Student: The target is a bacterial circadian clock protein of the KaiB family: MDTEQGQYVLRLYISGMTSNSRKAIENTKKICDEFLEGHYELEIIDIHQQPIFAKEGQIVAAPTLVKELPPPLRKFIGDMSKTERILAGLDLRKKN

The starting nanobody, numbered sequentially along its chain, is: QVQLVESGGGSVQAGGSLRLSCAASGSTSILRQLGWFRQAPGKEREGVAALIKRDGGTYYADSVKGRFTVSLDNAKNTVYLQMNSLKPEDTALYYCAASKAIRPSPDYEEIYDYWGQGTQVTVSA

The two are predicted to dock like this:
């Protein structure tokens, strides 16, 4: 409530609850908790259940994490385990 | 660290009403979605209702639409489930759940990070 900073808007597209999907959810949440606590919105979109969102989001692989805000748009494919690459693409750095 | 504690369960005759409460404590500002789940004896746990904190959107399982209402009191960090026109098939252990992510659906329990211990609701014929 008391946040004046911009919000990251993230969407994580998965295709069913596979092991890669569970890893992607877990890893994305860990990144958000450590580096964006209080300053993000994360939505999980299951394109197996909602295929129209795959077309609208231009998603060609799953899992895919999309940073919609702040600009520019960034996409990351896979289980989100490569933390440093994700942080670089989100313009973030490890605090330690 | 978020803790969820349900209360308000009990026994009621069919046609009656109950209001469940779920008090959230700890780092509650990180929560984005609240949900209610239930598990009847011998059945799998099923989603009942969900509420999105940002816009107040609510989502319900078909079996409870029109009878149950989920709401949030931000000042008390407490989510409620108002259950009206109760039926014996509503008998279950009801769980409160909370997520740091959004999935607008009454089920999809896999996105929920925090769970309460449950409160029993028993509806007699």
């Amino acid at each position: 409530m008391d946040t004046e900073q911009g919000q990251y808007v993230l969407r994580l597209y998965i295709s069913g609850m596979t092991s890669n999907s569970r890893k992607a959810i877990e890893n994305t949440k860990k990144i958000c908790d450590e580096f964006l606590e209080g300053h993000y919105e994360l939505e999980i979109i299951d394109i197996h259940q909602q295929p129209i969102f795959a077309k609208e989001g231009q998603i060609v692989a799953a899992p895919t994490l999309v940073k919609e805000l702040p600009p520019p748009l960034r996409k990351f494919i896979g289980d989100m385990s490569k933390t440093e690459r994700i942080l670089a693409g989100l313009d973030l750095r490890k605090k330690n | 660290q978020v803790q969820l504690v349900e209360s308000g369960g009990g026994s009621v005759q069919a046609g009656g009403s109950l209001r469940l409460s779920c008090a959230a404590s700890g780092s509650t500002s990180i929560l984005r979605q609240l949900g209610w789940f239930r598990q009847a004896p011998g059945k799998e746990r099923e989603g009942v209702a969900a509420l999105i904190k940002r816009d107040g959107g609510t989502y319900y399982a078909d079996s409870v639409k029109g009878r149950f209402t989920v709401s949030l009191d931000n000042a008390k960090n407490t989510v409620y489930l108002q259950m009206n026109s109760l039926k014996p098939e509503d008998t279950a252990l009801y769980y409160c759940a909370a997520s740091k992510a959004i999935r607008p659906s009454p089920d999809y329990e896999e996105i929920y990070d925090y769970w309460g211990q449950g409160t029993q609701v028993t509806v007699s014929a």

Tutor: Every structure and outcome here reflects how a prediction model sees the interface, with nothing measured in a lab.

Student: What does Glu110Trp do in the binder's CDR3 loop?

Tutor: The modelled interaction stays about the same. Glu110 rests against the target's Met17, while tryptophan also reaches Ile14, Arg22 and Ile25. Elsewhere, the binder's Arg54 gains packing against target Glu41 and its Arg32 loses it. The wider contact brings no clear benefit, so the starting design remains the running best.

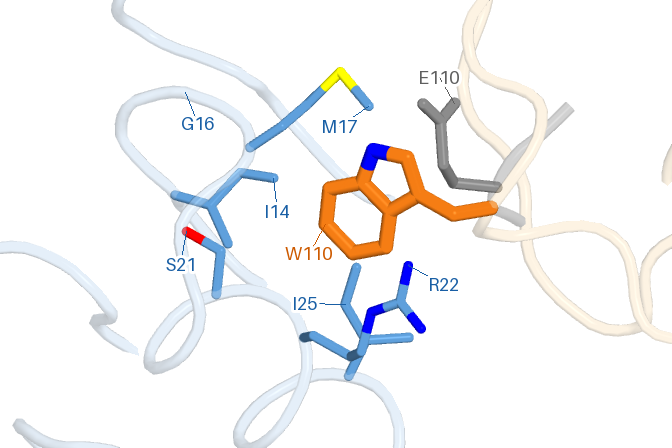
Glu110Trp near target Ile14, Met17, Arg22 and Ile25, with the old side chain gray, the new one orange and target residues blue. Dashes in these pictures mark polar contacts in a single prediction; the text goes by what most predictions agree on, which may be fewer bonds.

Student: What about its CDR3 neighbor, with Ile111Leu?

Tutor: That weakens the modelled interaction. The binder's Ile111 hydrogen-bonds through its backbone to Lys29, on a target helix, but with leucine there is no reliable pose. Leucine could offer the same backbone bond, so perhaps isoleucine's branching close to the main chain helps shape the loop. Ile111 stays.

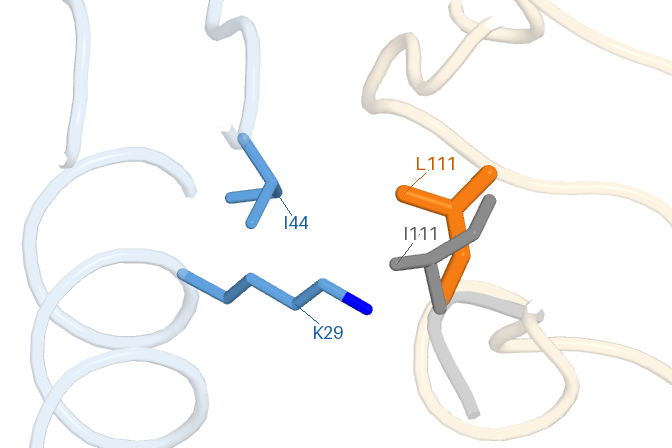
Ile111Leu beside target Lys29 and Ile44.

Student: And Ile111Met at the same position?

Tutor: The modelled interaction is weaker here too, and the replacement is dropped. Methionine is hydrophobic like isoleucine, but unbranched and more flexible. The binder's placement becomes uncertain, so the bond to target Lys29 cannot be confirmed. Hydrophobicity alone seems insufficient.

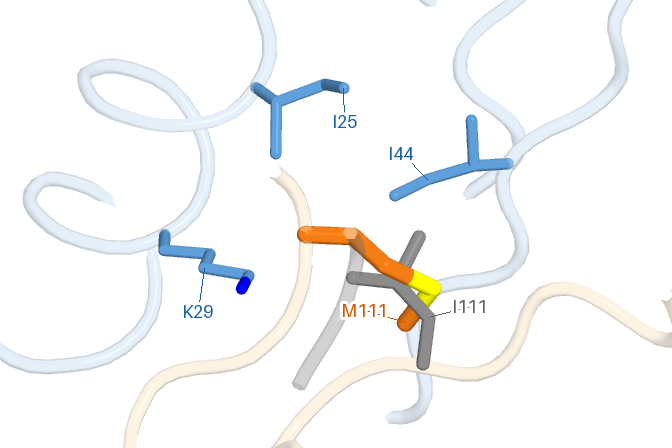
Ile111Met with target Ile25, Lys29 and Ile44.

Student: How does Ser99Glu, near the start of CDR3, fare?

Tutor: It makes the modelled interaction much weaker. The binder's Ser99 only grazes target Lys29. Glutamate could in principle pair with that lysine, but no dependable pose emerges. A longer, charged side chain may be hard to accommodate here, so serine stays.

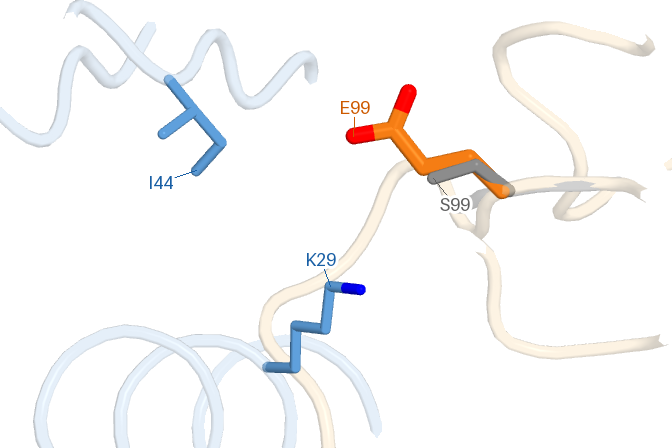
Ser99Glu, with the variant laid onto the earlier design's pose, near target Lys29 and Ile44.

Student: What happens with Glu110Leu?

Tutor: The modelled interaction gets stronger, and this becomes the running best. Where glutamate lay against target Met17, leucine packs against Arg22 and Ile25 on the helix. A nonpolar side chain plausibly suits isoleucine and the hydrocarbon stretch of arginine. Tryptophan reached both without a gain, so leucine's compact shape may matter too.

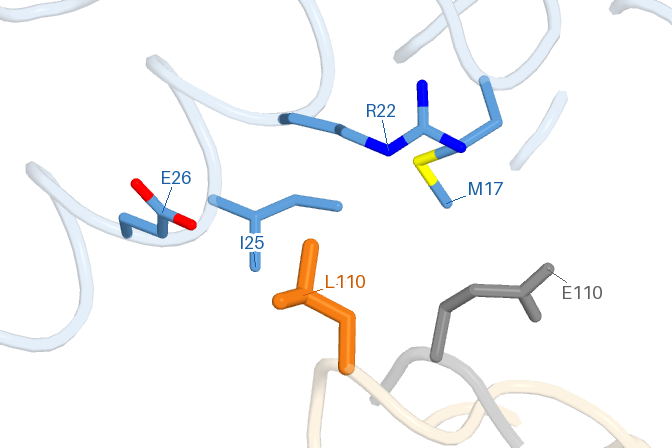
Glu110Leu among target Met17, Arg22, Ile25 and Glu26.

Student: With Leu110 in place, what does Tyr112Trp do in CDR3?

Tutor: It leaves the modelled interaction essentially unchanged. Either ring merely brushes target Lys29, although the binder's Ile111 picks up packing against target Ile44. This position seems too peripheral for a larger ring to matter, and tyrosine is retained.

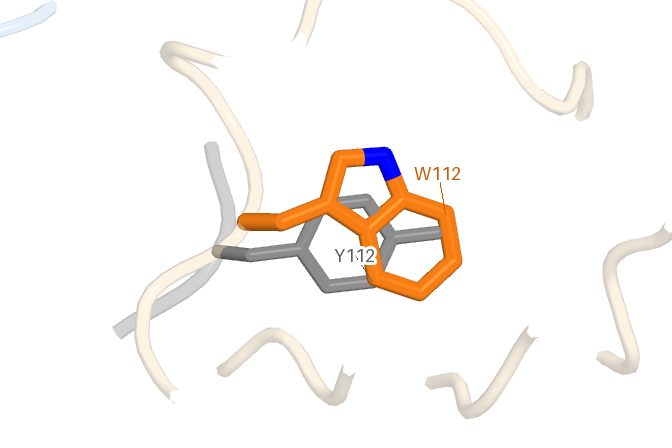
Tyr112Trp, with no target residue close enough to be drawn.

Student: And Asp113Phe, one place further along?

Tutor: The modelled interaction becomes much weaker. The binder's Asp113 forms a salt bridge with target Lys29, while sitting near the like charge of target Asp33. Phenylalanine removes both the attraction and the possible repulsion, and leaves no trustworthy pose. That cannot tell us whether the lost charge or the new ring is responsible. Asp113 stays.

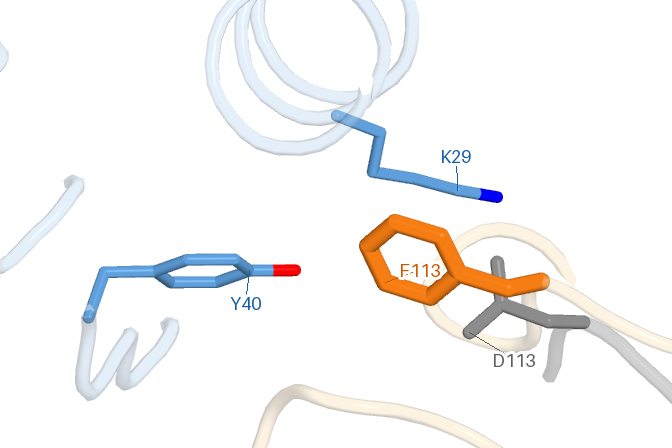
Asp113Phe near target Lys29 and Tyr40.

Student: What comes of Tyr108His, also in CDR3?

Tutor: A large drop in the modelled interaction, so tyrosine is kept. The binder's Tyr108 packs against target Met17 and Asp46 and hydrogen-bonds to that aspartate. With histidine, the binder has no clear placement. The smaller, more polar ring may be unable to cover the methionine and reach the aspartate as tyrosine does.

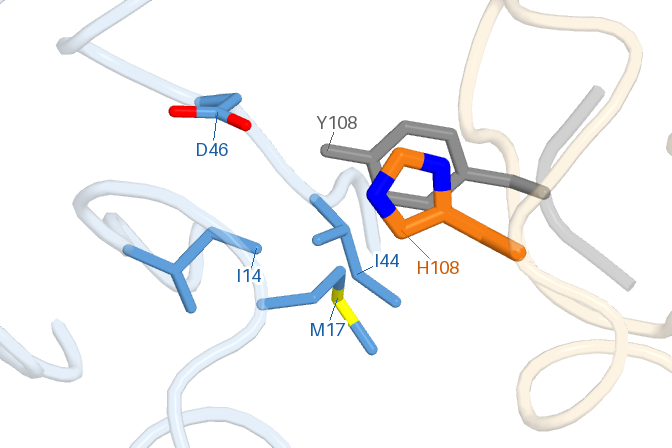
Tyr108His with target Ile14, Met17, Ile44 and Asp46.

Student: Back at binder position 111, what about Ile111Lys?

Tutor: The modelled interaction weakens sharply, and the running best stands. Isoleucine's backbone bond to target Lys29 gives way to an unresolved pose. A positive charge near that lysine could be unfavorable, though uncharged replacements also lose ground, so charge is unlikely to be the whole explanation.

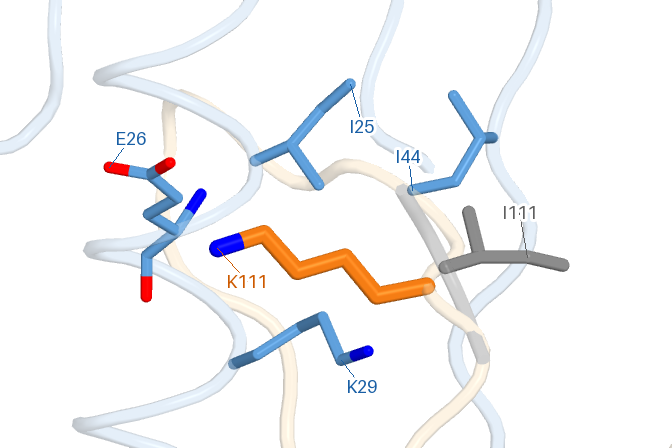
Ile111Lys, with the variant laid onto the earlier design's pose, near target Ile25, Glu26, Lys29 and Ile44.

Student: How about Ile111Trp?

Tutor: With tryptophan the modelled interaction is far weaker, and it is set aside. The pose is too uncertain to assign new contacts. The bulky double ring may disturb the stretch of loop whose backbone meets target Lys29.

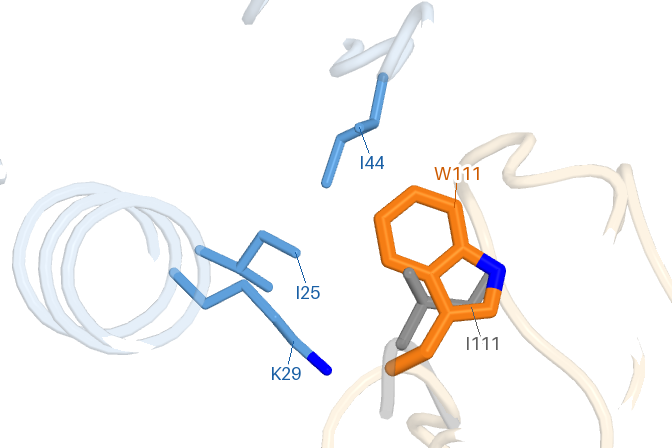
Ile111Trp beside target Ile25, Lys29 and Ile44.

Student: And Ile111Tyr?

Tutor: Again the modelled interaction is much weaker. Tyrosine offers a ring and a hydroxyl, yet no convincing arrangement takes the place of isoleucine's bond to target Lys29. Like the other replacements here, it lacks isoleucine's branching next to the backbone. The running best keeps Ile111.

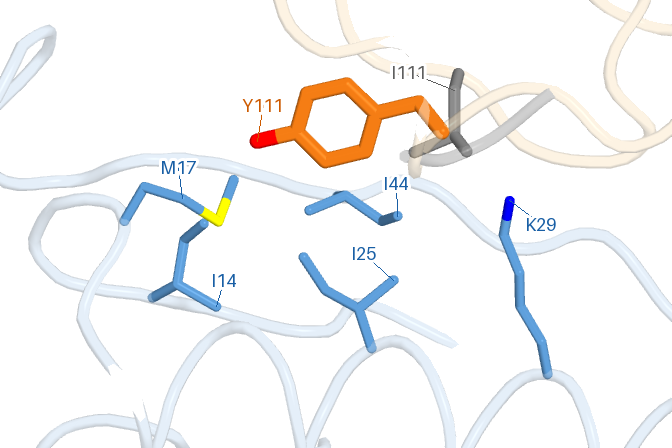
Ile111Tyr among target Ile14, Met17, Ile25, Lys29 and Ile44.

Student: What does Arg103Met do, earlier in CDR3?

Tutor: It strengthens the modelled interaction and joins Leu110 in the running best. Arginine packs on Ile44, in a target strand, and hydrogen-bonds to target Gln49. Methionine gives up that bond, keeps Ile44 and adds target Met17, while the binder's Tyr108 stops packing against target Asp46. A flexible, uncharged side chain probably suits these nonpolar neighbors better.

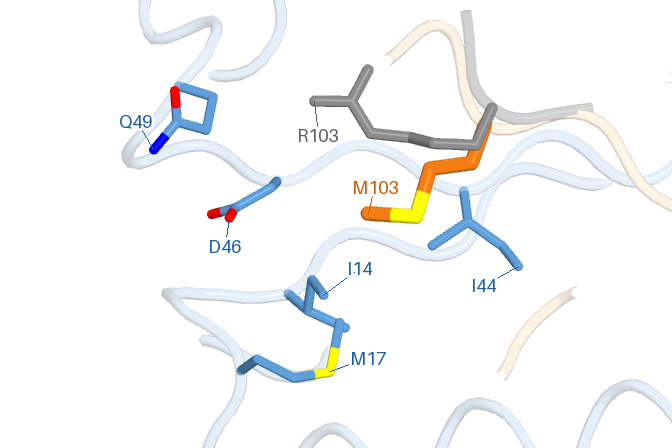
Arg103Met with target Ile14, Met17, Ile44, Asp46 and Gln49.

Student: Next to it, what is the effect of Pro104Arg?

Tutor: The modelled interaction grows stronger. Proline's backbone hydrogen-bonds to target Gln50, whereas arginine instead forms a salt bridge with Glu43 on the target strand. The charge pairing is a likely reason, although removing proline also frees the backbone. Arg104 is carried forward with Met103 and Leu110.

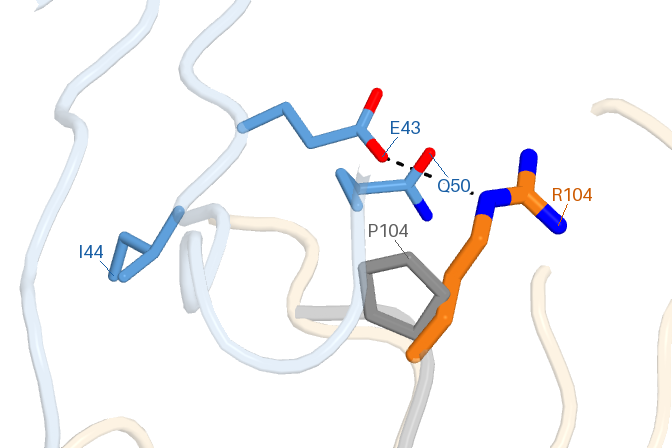
Pro104Arg near target Glu43, Ile44 and Gln50.

Student: On that design, how does Asp113Tyr do?

Tutor: There is little change in the modelled interaction, so aspartate stays. Tyrosine trades the salt bridge for packing against target Lys29, and the backbone bond to that lysine shifts from the binder's Ile111 to Leu110. Ile111 also gains contact with target Ile44.

The salt bridge therefore looks dispensable in this design. Phenylalanine was tested before the replacements at 103 and 104, so we cannot credit the difference to tyrosine's hydroxyl.

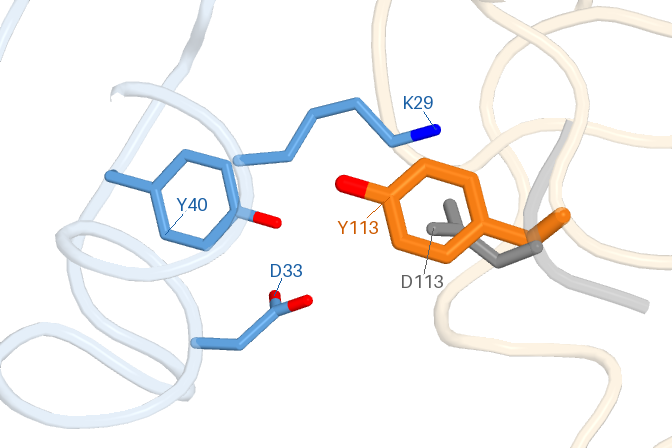
Asp113Tyr beside target Lys29, Asp33 and Tyr40.

Student: What about Ala101Val in CDR3?

Tutor: The modelled interaction holds about level. Alanine packs against Leu42 on the target strand, and valine keeps that contact while also touching target Lys29. There seems to be room for the extra bulk but little reward for it, and Ala101 remains.

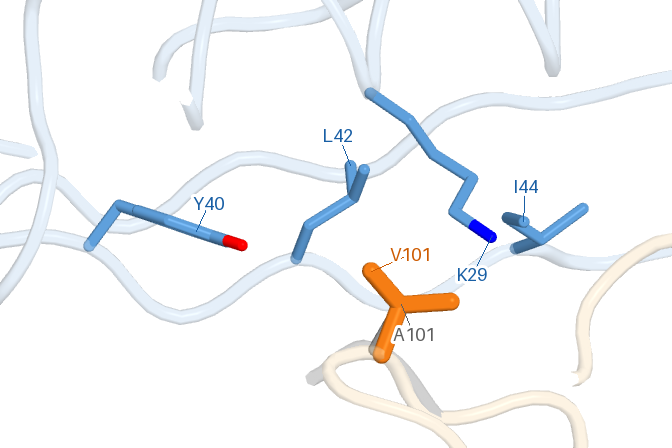
Ala101Val with target Lys29, Tyr40, Leu42 and Ile44.

Student: And Arg54Ala, over in CDR2?

Tutor: It makes no real difference to the modelled interaction. The binder's Arg54 only skims target Glu43, and alanine has no consistent contact with the target. The arginine apparently contributes little, but removing it gains nothing, so the running best keeps it.

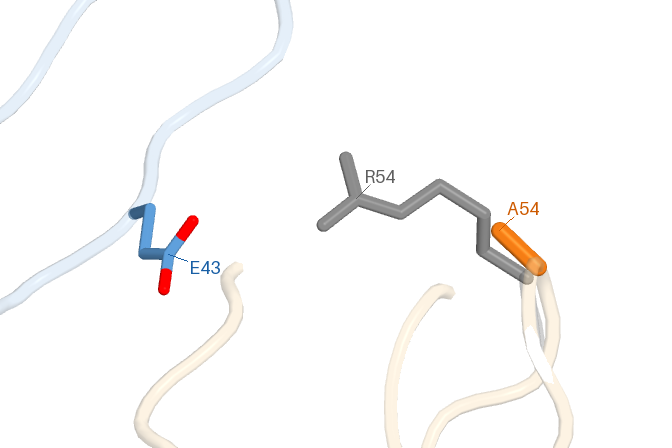
Arg54Ala near target Glu43.

Student: What follows from Met103Trp?

Tutor: The modelled interaction is about as strong as before. In the running best, Met103 packs on target Ile44. Tryptophan extends that to Ile14, Met17 and Asp46, and the binder's Leu110 gains a backbone bond to target Lys29. The contacts do not explain why this brings no gain, and methionine stays.

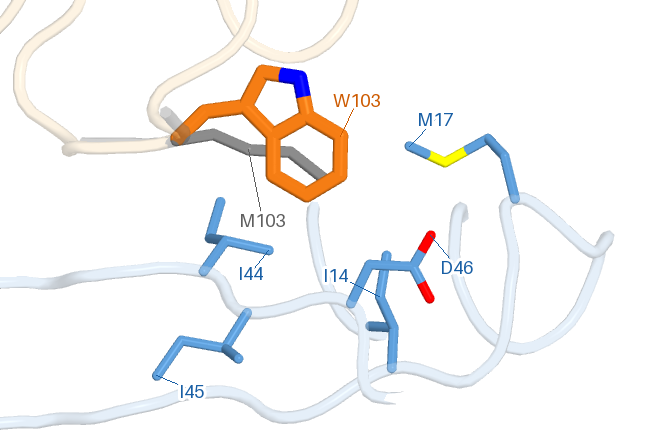
Met103Trp among target Ile14, Met17, Ile44, Ile45 and Asp46.

Student: What does Ile111Tyr do now that Met103 and Arg104 are present?

Tutor: The modelled interaction gets weaker, though less severely than before. This time there is a defined pose: tyrosine keeps the backbone bond to target Lys29 and packs against Ile14, Met17, Ile25 and Ile44. The binder's Tyr108 gains contact with target Gln49, and its Asp113 is no longer close to target Asp33.

However, the binder's Leu110 loses its packing on target Ile25. The ring may gain its contacts at a neighbor's expense, which would fit the idea that isoleucine supports the loop's arrangement. Ile111 is kept.

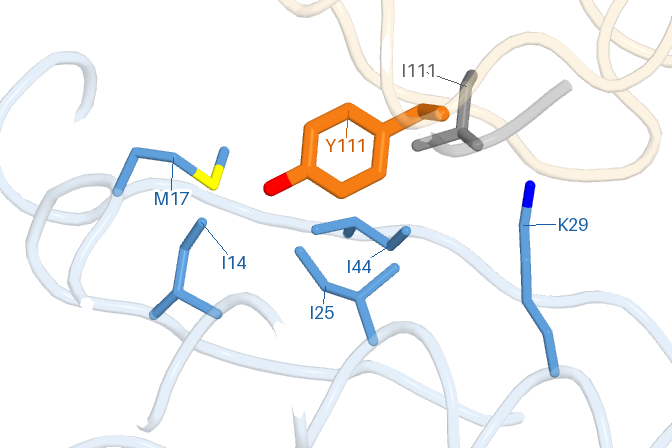
Ile111Tyr in the later design, with target Ile14, Met17, Ile25, Lys29 and Ile44.

Student: Which design comes out best overall?

Tutor: The one carrying Arg103Met, Pro104Arg and Glu110Leu. Its modelled interaction is much stronger than the starting design's, and its interface is predicted with confidence. Its sequence is: QVQLVESGGGSVQAGGSLRLSCAASGSTSILRQLGWFRQAPGKEREGVAALIKRDGGTYYADSVKGRFTVSLDNAKNTVYLQMNSLKPEDTALYYCAASKAIMRSPDYELIYDYWGQGTQVTVSA

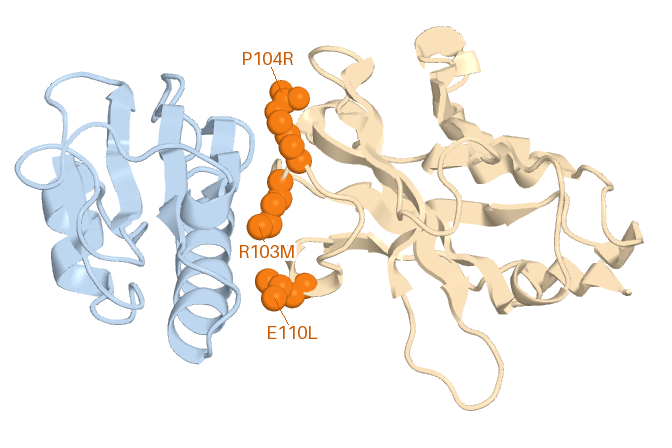
The whole final complex, with the target pale blue, the binder pale orange and the side chains that differ from the start as orange spheres.

Student: So what does this target want from a binder?

Tutor: The predictions favor a CDR3 that lies along the target's strand and reaches its neighboring helix. The binder's Ile102 makes backbone hydrogen bonds with target Leu42 and Ile44, flanked by a small Ala101 against Leu42 and a nonpolar Met103 against Ile44. They also favor tyrosine at binder position 108 against target Met17, and leucine at 110 against target Arg22 and Ile25.

Complementary charges surround this packing: binder Arg32 in CDR1 with target Glu41, Lys100 with Asp33, Arg104 with Glu43, and Asp113 with Lys29. Of these, only Arg104 is shown to improve the prediction, and Asp113 can give way to tyrosine in the later design.

At binder position 111, whose backbone bonds to target Lys29, the predictions favor isoleucine over every replacement tried. They argue against glutamate at 99, histidine at 108 and, at least in the earlier design, phenylalanine at 113. Extra bulk at 101, 103, 110 or 112 brings no predicted advantage, so favor side chains that match the local shape and charge over those that simply touch more of the target.